Our target was a DUF6314 family protein from Lautropia mirabilis, possibly a single domain of it. The site lay across several strands and their neighboring loops, mixing aromatic, aliphatic and charged side chains.

The target sequence: MFTLGPAGHSHNRTVHHILFPLMTRITQLEFRAESGPGSRMEWNYRGSGHVQVTVDGPDVFFQEAFTLDNGLPCQDRKCWHFGAEGIIFRHFREQRFQDILLLVPDAGGFAPVSPQENAIPPNGIHLVAQTPYSCPPDRYDGSLSSLHDGTLELRLRITGTRKDEDIRYRYRADPG

The starting design, a 63-residue minibinder: MLRLRIVGVDEDNRPIPEVEADDDFRVEITPKAIVVVDGDEEYVPLYRNDDGTWSPDPFARRR

Here is the predicted structure of the unmutated complex.
Amino acid sequence: MFTLGPAGHSHNRTVHHILFPLMTRITQLEFRAESGPGSRMEWNYRGSGHVQVTVDGPDVFFQEAFTLDNGLPCQDRKCWHFGAEGIIFRHFREQRFQDILLLVPDAGGFAPVSPQENAIPPNGIHLVAQTPYSCPPDRYDGSLSSLHDGTLELRLRITGTRKDEDIRYRYRADPG
Amino acid sequence: MLRLRIVGVDEDNRPIPEVEADDDFRVEITPKAIVVVDGDEEYVPLYRNDDGTWSPDPFARRR
């Protein structure tokens, strides 16, 4: 029976065994931002590009270079810290990596399918922010999921009195 | 209602905005950011990195 939760170490070990190698093979990025009905603004961006991945102990760094459909060249830097409590998503801003979200397995969305700790299907990985990132009046939620095609998707939701934004980063390894 | 789109870049690699706005919306283009002010709220859809590239930064705030 499922006995894992935020304090379940076997859940984190299984996530590390699946996600860490997956992340190290990523080379491609698609970016999409869309405004929902609650937004008073129209923030629709799409782009694509590449990721260079480096590793330092429990840290996986993404150096992202992509171009929006309007031709604007963009760069970003992210860090994924694989820790005992979960994965800390960090974003490089103002000369340092800043903690944004602690990503943990969703208590209800993760079920064993075969031998316990080694039996997480790629499409079954779904991590959610333990605590939303707060920048009042706005709230920033997030999730990290594996999709059917092996894509890893970071989804960020921004909600506020006048914001309703859905931001998606889709990461893939090279075909082949 | 505010509609702000970045429709391209100019010769200096700066974003070119296309703006339709009513009421109290303001768009401020600074060397470091595009900032949208909607009443008492701010939104920074694009931030300029130190190397001159841009980031669509969902967590940025006015500096």

Every structure and binding verdict here was a prediction from modeling, with nothing measured. Each step mutated the best design so far, which we'll call the reference.

## Step 1: Position 43

Changing Y to M at position 43 was predicted to be neutral for binding. Neither the start nor this strand mutant could be placed reliably on the target, leaving no contacts to compare.

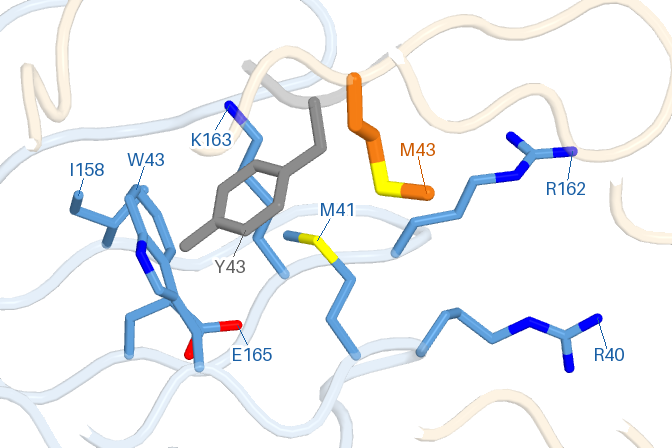
Y to M at binder position 43 near target M41, W43 and K163, with the old side chain gray, the new one orange and target residues blue. Each close-up shows one of several predicted models, with close polar atoms joined by dashes; a bond that most other predictions lack is treated as absent in the text.

## Step 2: Position 43 again

Y to W at position 43 yielded a binder expected to grip about as firmly as the reference. Its placement was still uncertain, so the starting design stayed.

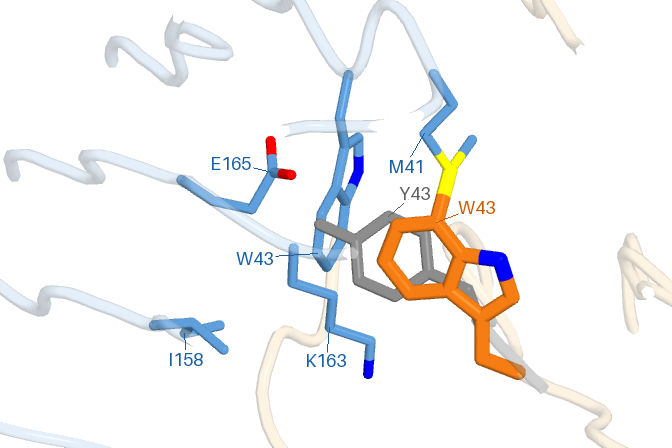
Y to W at binder position 43, with target M41, W43 and K163.

## Step 3: Position 2

A quick look at L to G at position 2: it seemed to help predicted binding, and was carried forward. The binder now settled into a credible pose, although this loop glycine only grazed target R40. Less bulk or a freer backbone may have helped, but the contacts did not explain the gain.

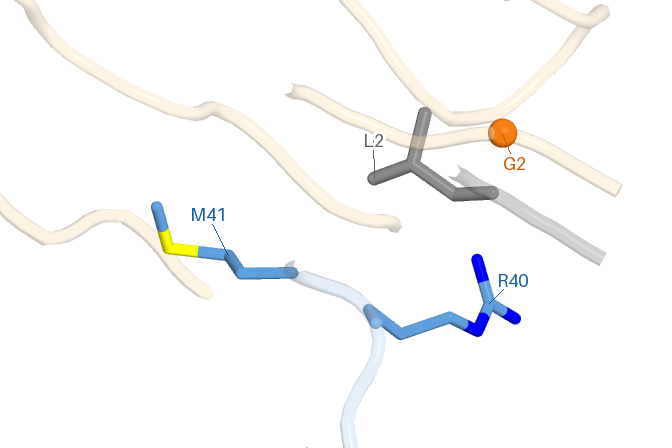
L to G at binder position 2, with target R40 and M41.

## Step 4: Position 55

S to Q at position 55 versus the reference: stronger in the model, and kept. On this strand, serine had hydrogen-bonded to the backbone of target Q75. Glutamine bonded instead to target D76, H91 and the F92 backbone, and packed against D76. Its longer reach plausibly suited this polar patch, while binder N49 took over the Q75 bond.

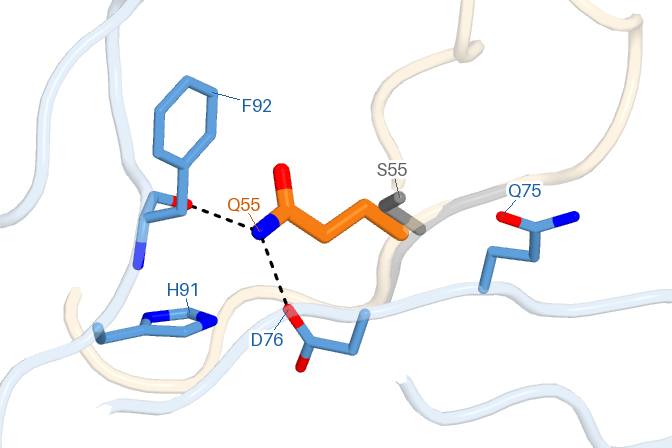
S to Q at binder position 55, with target Q75, D76, H91 and F92.

## Step 5: Positions 25 and 57

Next came F to L at position 25 with D to P at position 57, which underperformed the reference in predicted binding and was dropped. The binder's strand residue 25 all but lost its packing against target R40. Its loop residue 57 traded a salt bridge with target R93 for packing against target W43 and I167. Either loss could have been responsible.

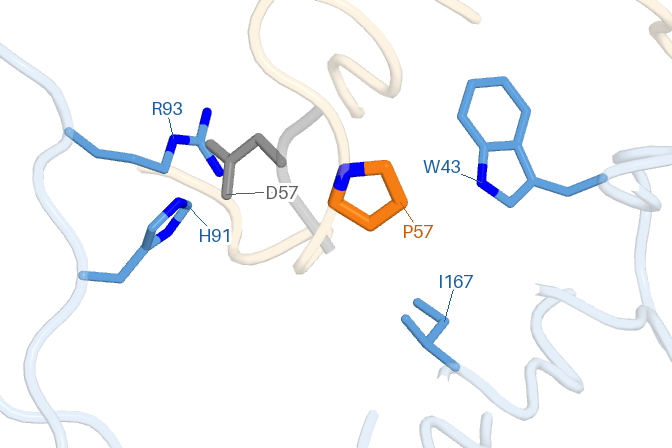
D to P at binder position 57, with target W43, R93 and I167.

## Step 6: Position 56

Changing P to L at position 56 was computed to be neutral, so proline stayed. This strand residue had rested against target C74, and leucine also reached target F31, W43 and L68. Meanwhile, binder L46 lost target W43 and binder N49 lost its bond to target Q75, perhaps offsetting the added packing.

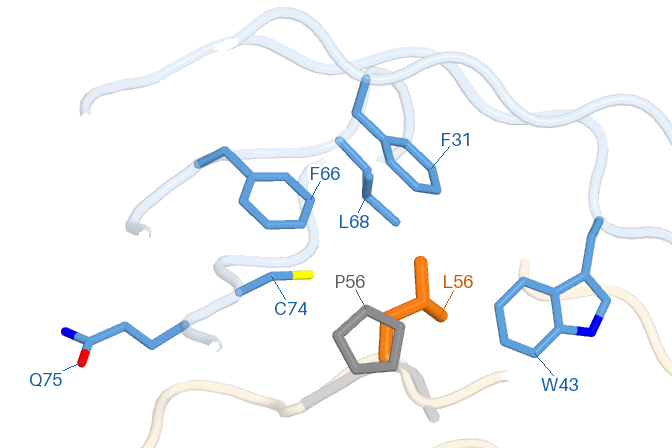
P to L at binder position 56, with target F31, W43, L68 and C74.

## Step 7: Back to position 43

Y to W at position 43 yielded a binder predicted to hold about as firmly as the reference, which stood. Tyrosine had lain against target K163, and tryptophan added target R162. Covering more of these flexible, charged side chains apparently offered little.

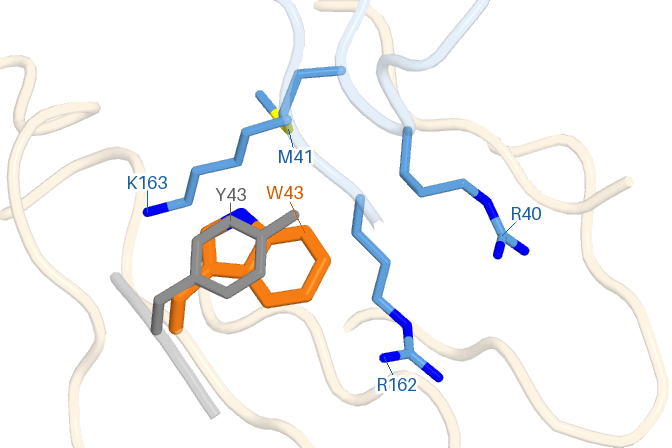
Y to W at binder position 43, with target R162 and K163.

## Step 8: Positions 2 and 46

Briefly, G to A at position 2 with L to F at position 46: the pair seemed to hurt modeled binding and was discarded. Alanine, like glycine, hardly met target R40. Phenylalanine, on a strand, kept leucine's contacts with target W43 and L72 and added L68. However, binder L4 lost its backbone hydrogen bond with target R40, a possible cost that could not be assigned to either mutation.

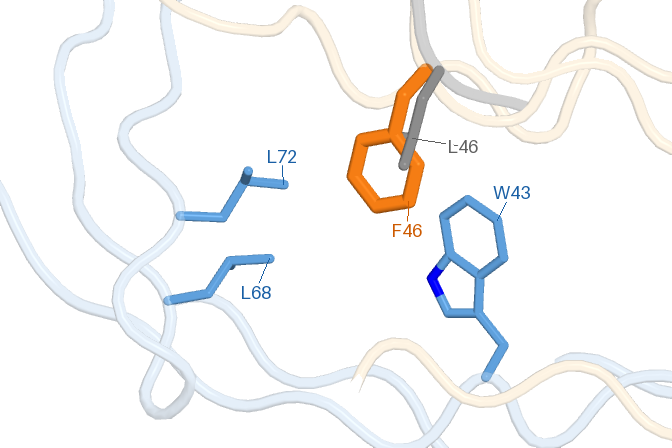
L to F at binder position 46, with target W43, L68 and L72.

## Step 9: Position 61

R to Y at position 61 versus the reference: equivalent by prediction, and not kept. The loop arginine had formed a salt bridge with target E94 while sitting near the like charge of target R93. Tyrosine hydrogen-bonded to target H91 and packed against R93, I100 and Y140, apparently an even trade.

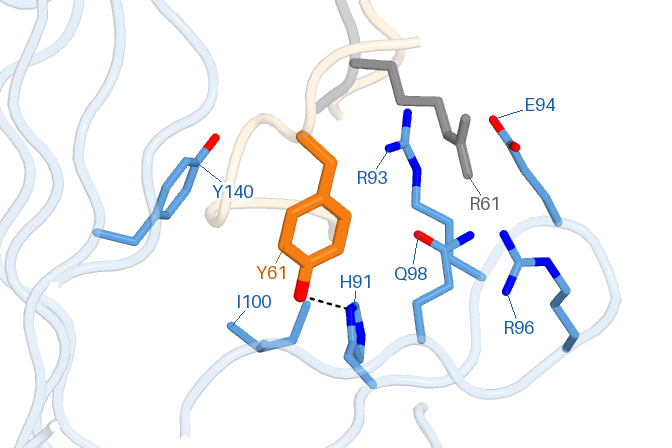
R to Y at binder position 61, with target H91, R93, E94, I100 and Y140.

## Step 10: Positions 59 and 62

The binder carrying F to V at position 59 and R to F at position 62 fell short of the reference in predicted binding and was set aside. In the binder's loop, F59 had contacted target F89, I100, Y140 and L156, whereas valine reached only I100. Neither residue at position 62 made lasting contact, so lost hydrophobic packing at 59 was the likelier cause, though it was not isolated.

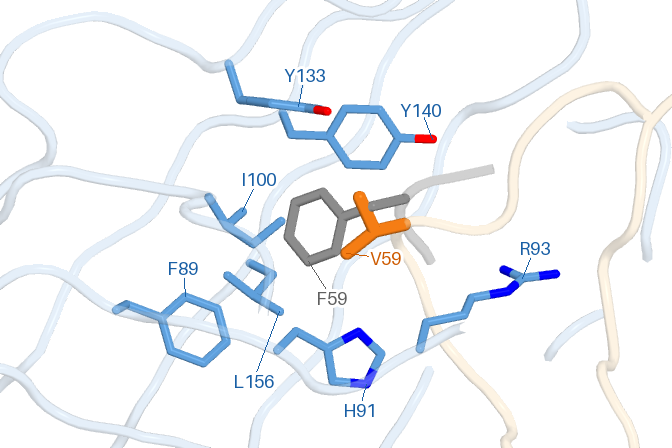
F to V at binder position 59, with target F89, I100, Y140 and L156.

## Step 11: Positions 9 and 59

Changing V to T at position 9 and F to W at position 59 was predicted to help binding, and both entered the reference. Threonine preserved valine's strand packing against target G71 and L72, and gained hydrogen bonds to the target backbone at N70 and L72. Tryptophan retained target I100, Y140 and L156, exchanged F89 for I158, and gave up a backbone bond to R93. This step alone could not divide the credit.

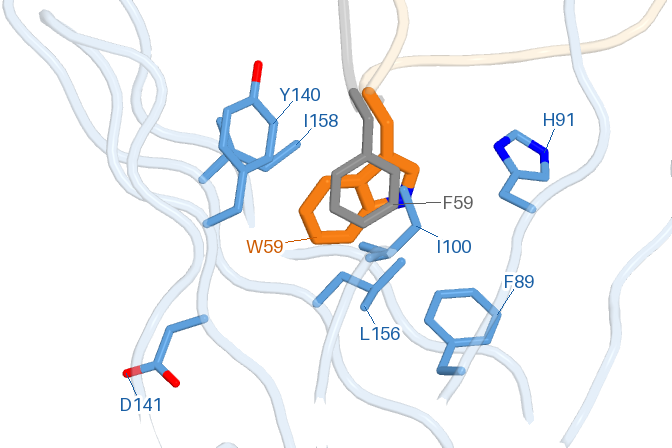
F to W at binder position 59, with target F89, I100, Y140, L156 and I158.

## Step 12: Position 59

W to F at position 59 yielded a binder expected to grip less firmly, so tryptophan stayed. With binder T9 still present, phenylalanine contacted only target Y140, losing I100, L156 and I158. This reversal isolated the tryptophan and suggested that its larger ring spanned the hydrophobic patch better.

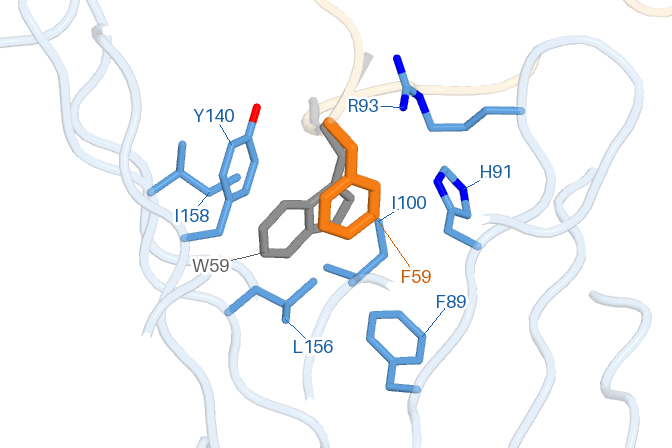
W to F at binder position 59, with target I100, Y140, L156 and I158.

## Step 13: Positions 46 and 59

A quick pass on L to A at position 46 with W to F at position 59: predicted binding appeared to suffer greatly, and neither was kept. Alanine lost leucine's packing against target W43 and L72, while phenylalanine lost target L156 and I158. The drop exceeded that from the phenylalanine alone, suggesting that position 46 needed hydrophobic bulk.

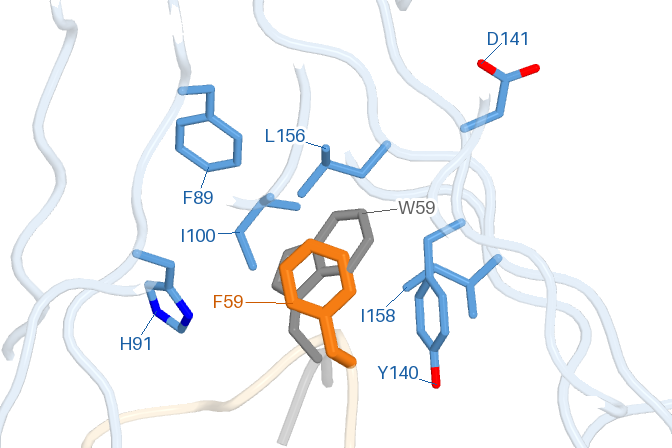
W to F at binder position 59, with target I100, Y140, L156 and I158.

## Step 14: Positions 46 and 56

L to F at position 46 plus P to L at position 56 versus the reference: stronger in the model, and both were adopted. Phenylalanine maintained contact with target W43 and L72. The new leucine kept target C74 and exchanged F66 for W43 and L68, so the two side chains may have covered this nonpolar surface better together. Neither had brought a gain earlier, in other company, so their pairing or the changed background probably mattered.

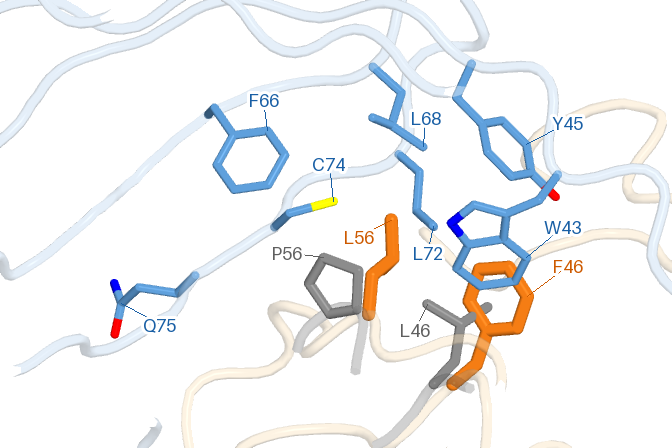
L to F at binder position 46 and P to L at 56, with target W43, L68, L72 and C74.

## Step 15: Position 5

The binder carrying R to A at position 5 matched the reference in predicted binding, and arginine remained. Alanine on this strand still touched target E42 but could not form arginine's salt bridge, which apparently contributed little.

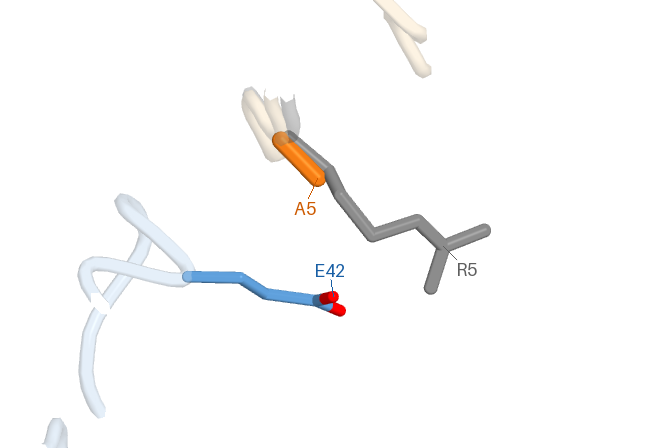
R to A at binder position 5, with target E42.

## Step 16: Back to position 55

Changing Q to L at position 55 was predicted to be neutral, leaving glutamine in place. Leucine replaced the hydrogen bonds to target D76, H91 and F92 with packing against D76 and R93. Since glutamine had beaten serine, reach may have mattered more here than polarity.

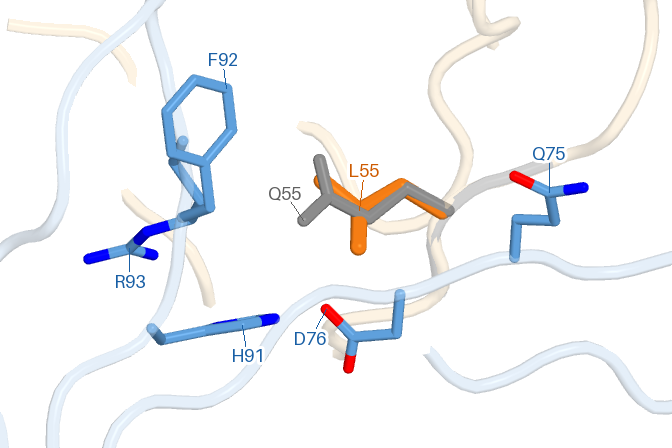
Q to L at binder position 55, with target D76, H91, F92 and R93.

## What this target wanted

The best design came from step 14 and was predicted to bind far better than the start. It carried G2, T9, F46, Q55, L56 and W59.

Its sequence: MGRLRIVGTDEDNRPIPEVEADDDFRVEITPKAIVVVDGDEEYVPFYRNDDGTWQLDPWARRR

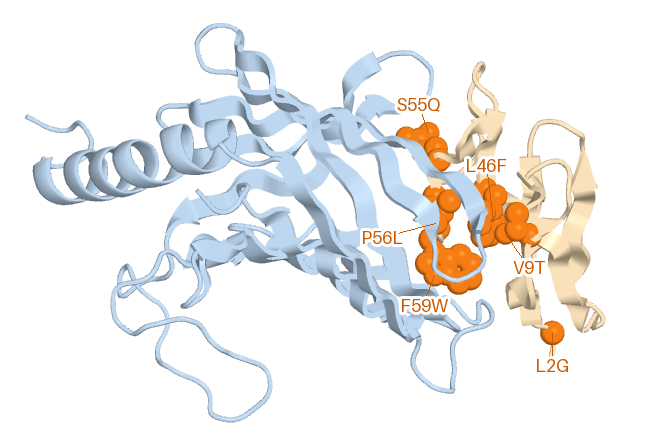
The final complex, with the target pale blue, the binder pale orange and side chains that differ from the start as orange spheres.

The predictions favored a hydrophobic center, with binder F46 and L56 together covering target W43, L68, L72 and C74. They also favored tryptophan at binder position 59, which ended up against target M41, I158, K163 and E165, with a backbone bond to Y140.

Around that center, the models preferred glycine at binder position 2 and a side chain longer than serine at 55, either glutamine or leucine. Binder T9 added hydrogen bonds, though it was never tested alone. The backbone of binder L4 paired with target R40 and E42, and that of binder W54 with target P73 and Q75. Binder positions 5, 43 and 61 tolerated the substitutions tried.

Above all, the predictions argued against shrinking binder residues 46 and 59. Less certainly, they discouraged giving up binder F25 and D57 together, or disturbing the backbone pairing at L4.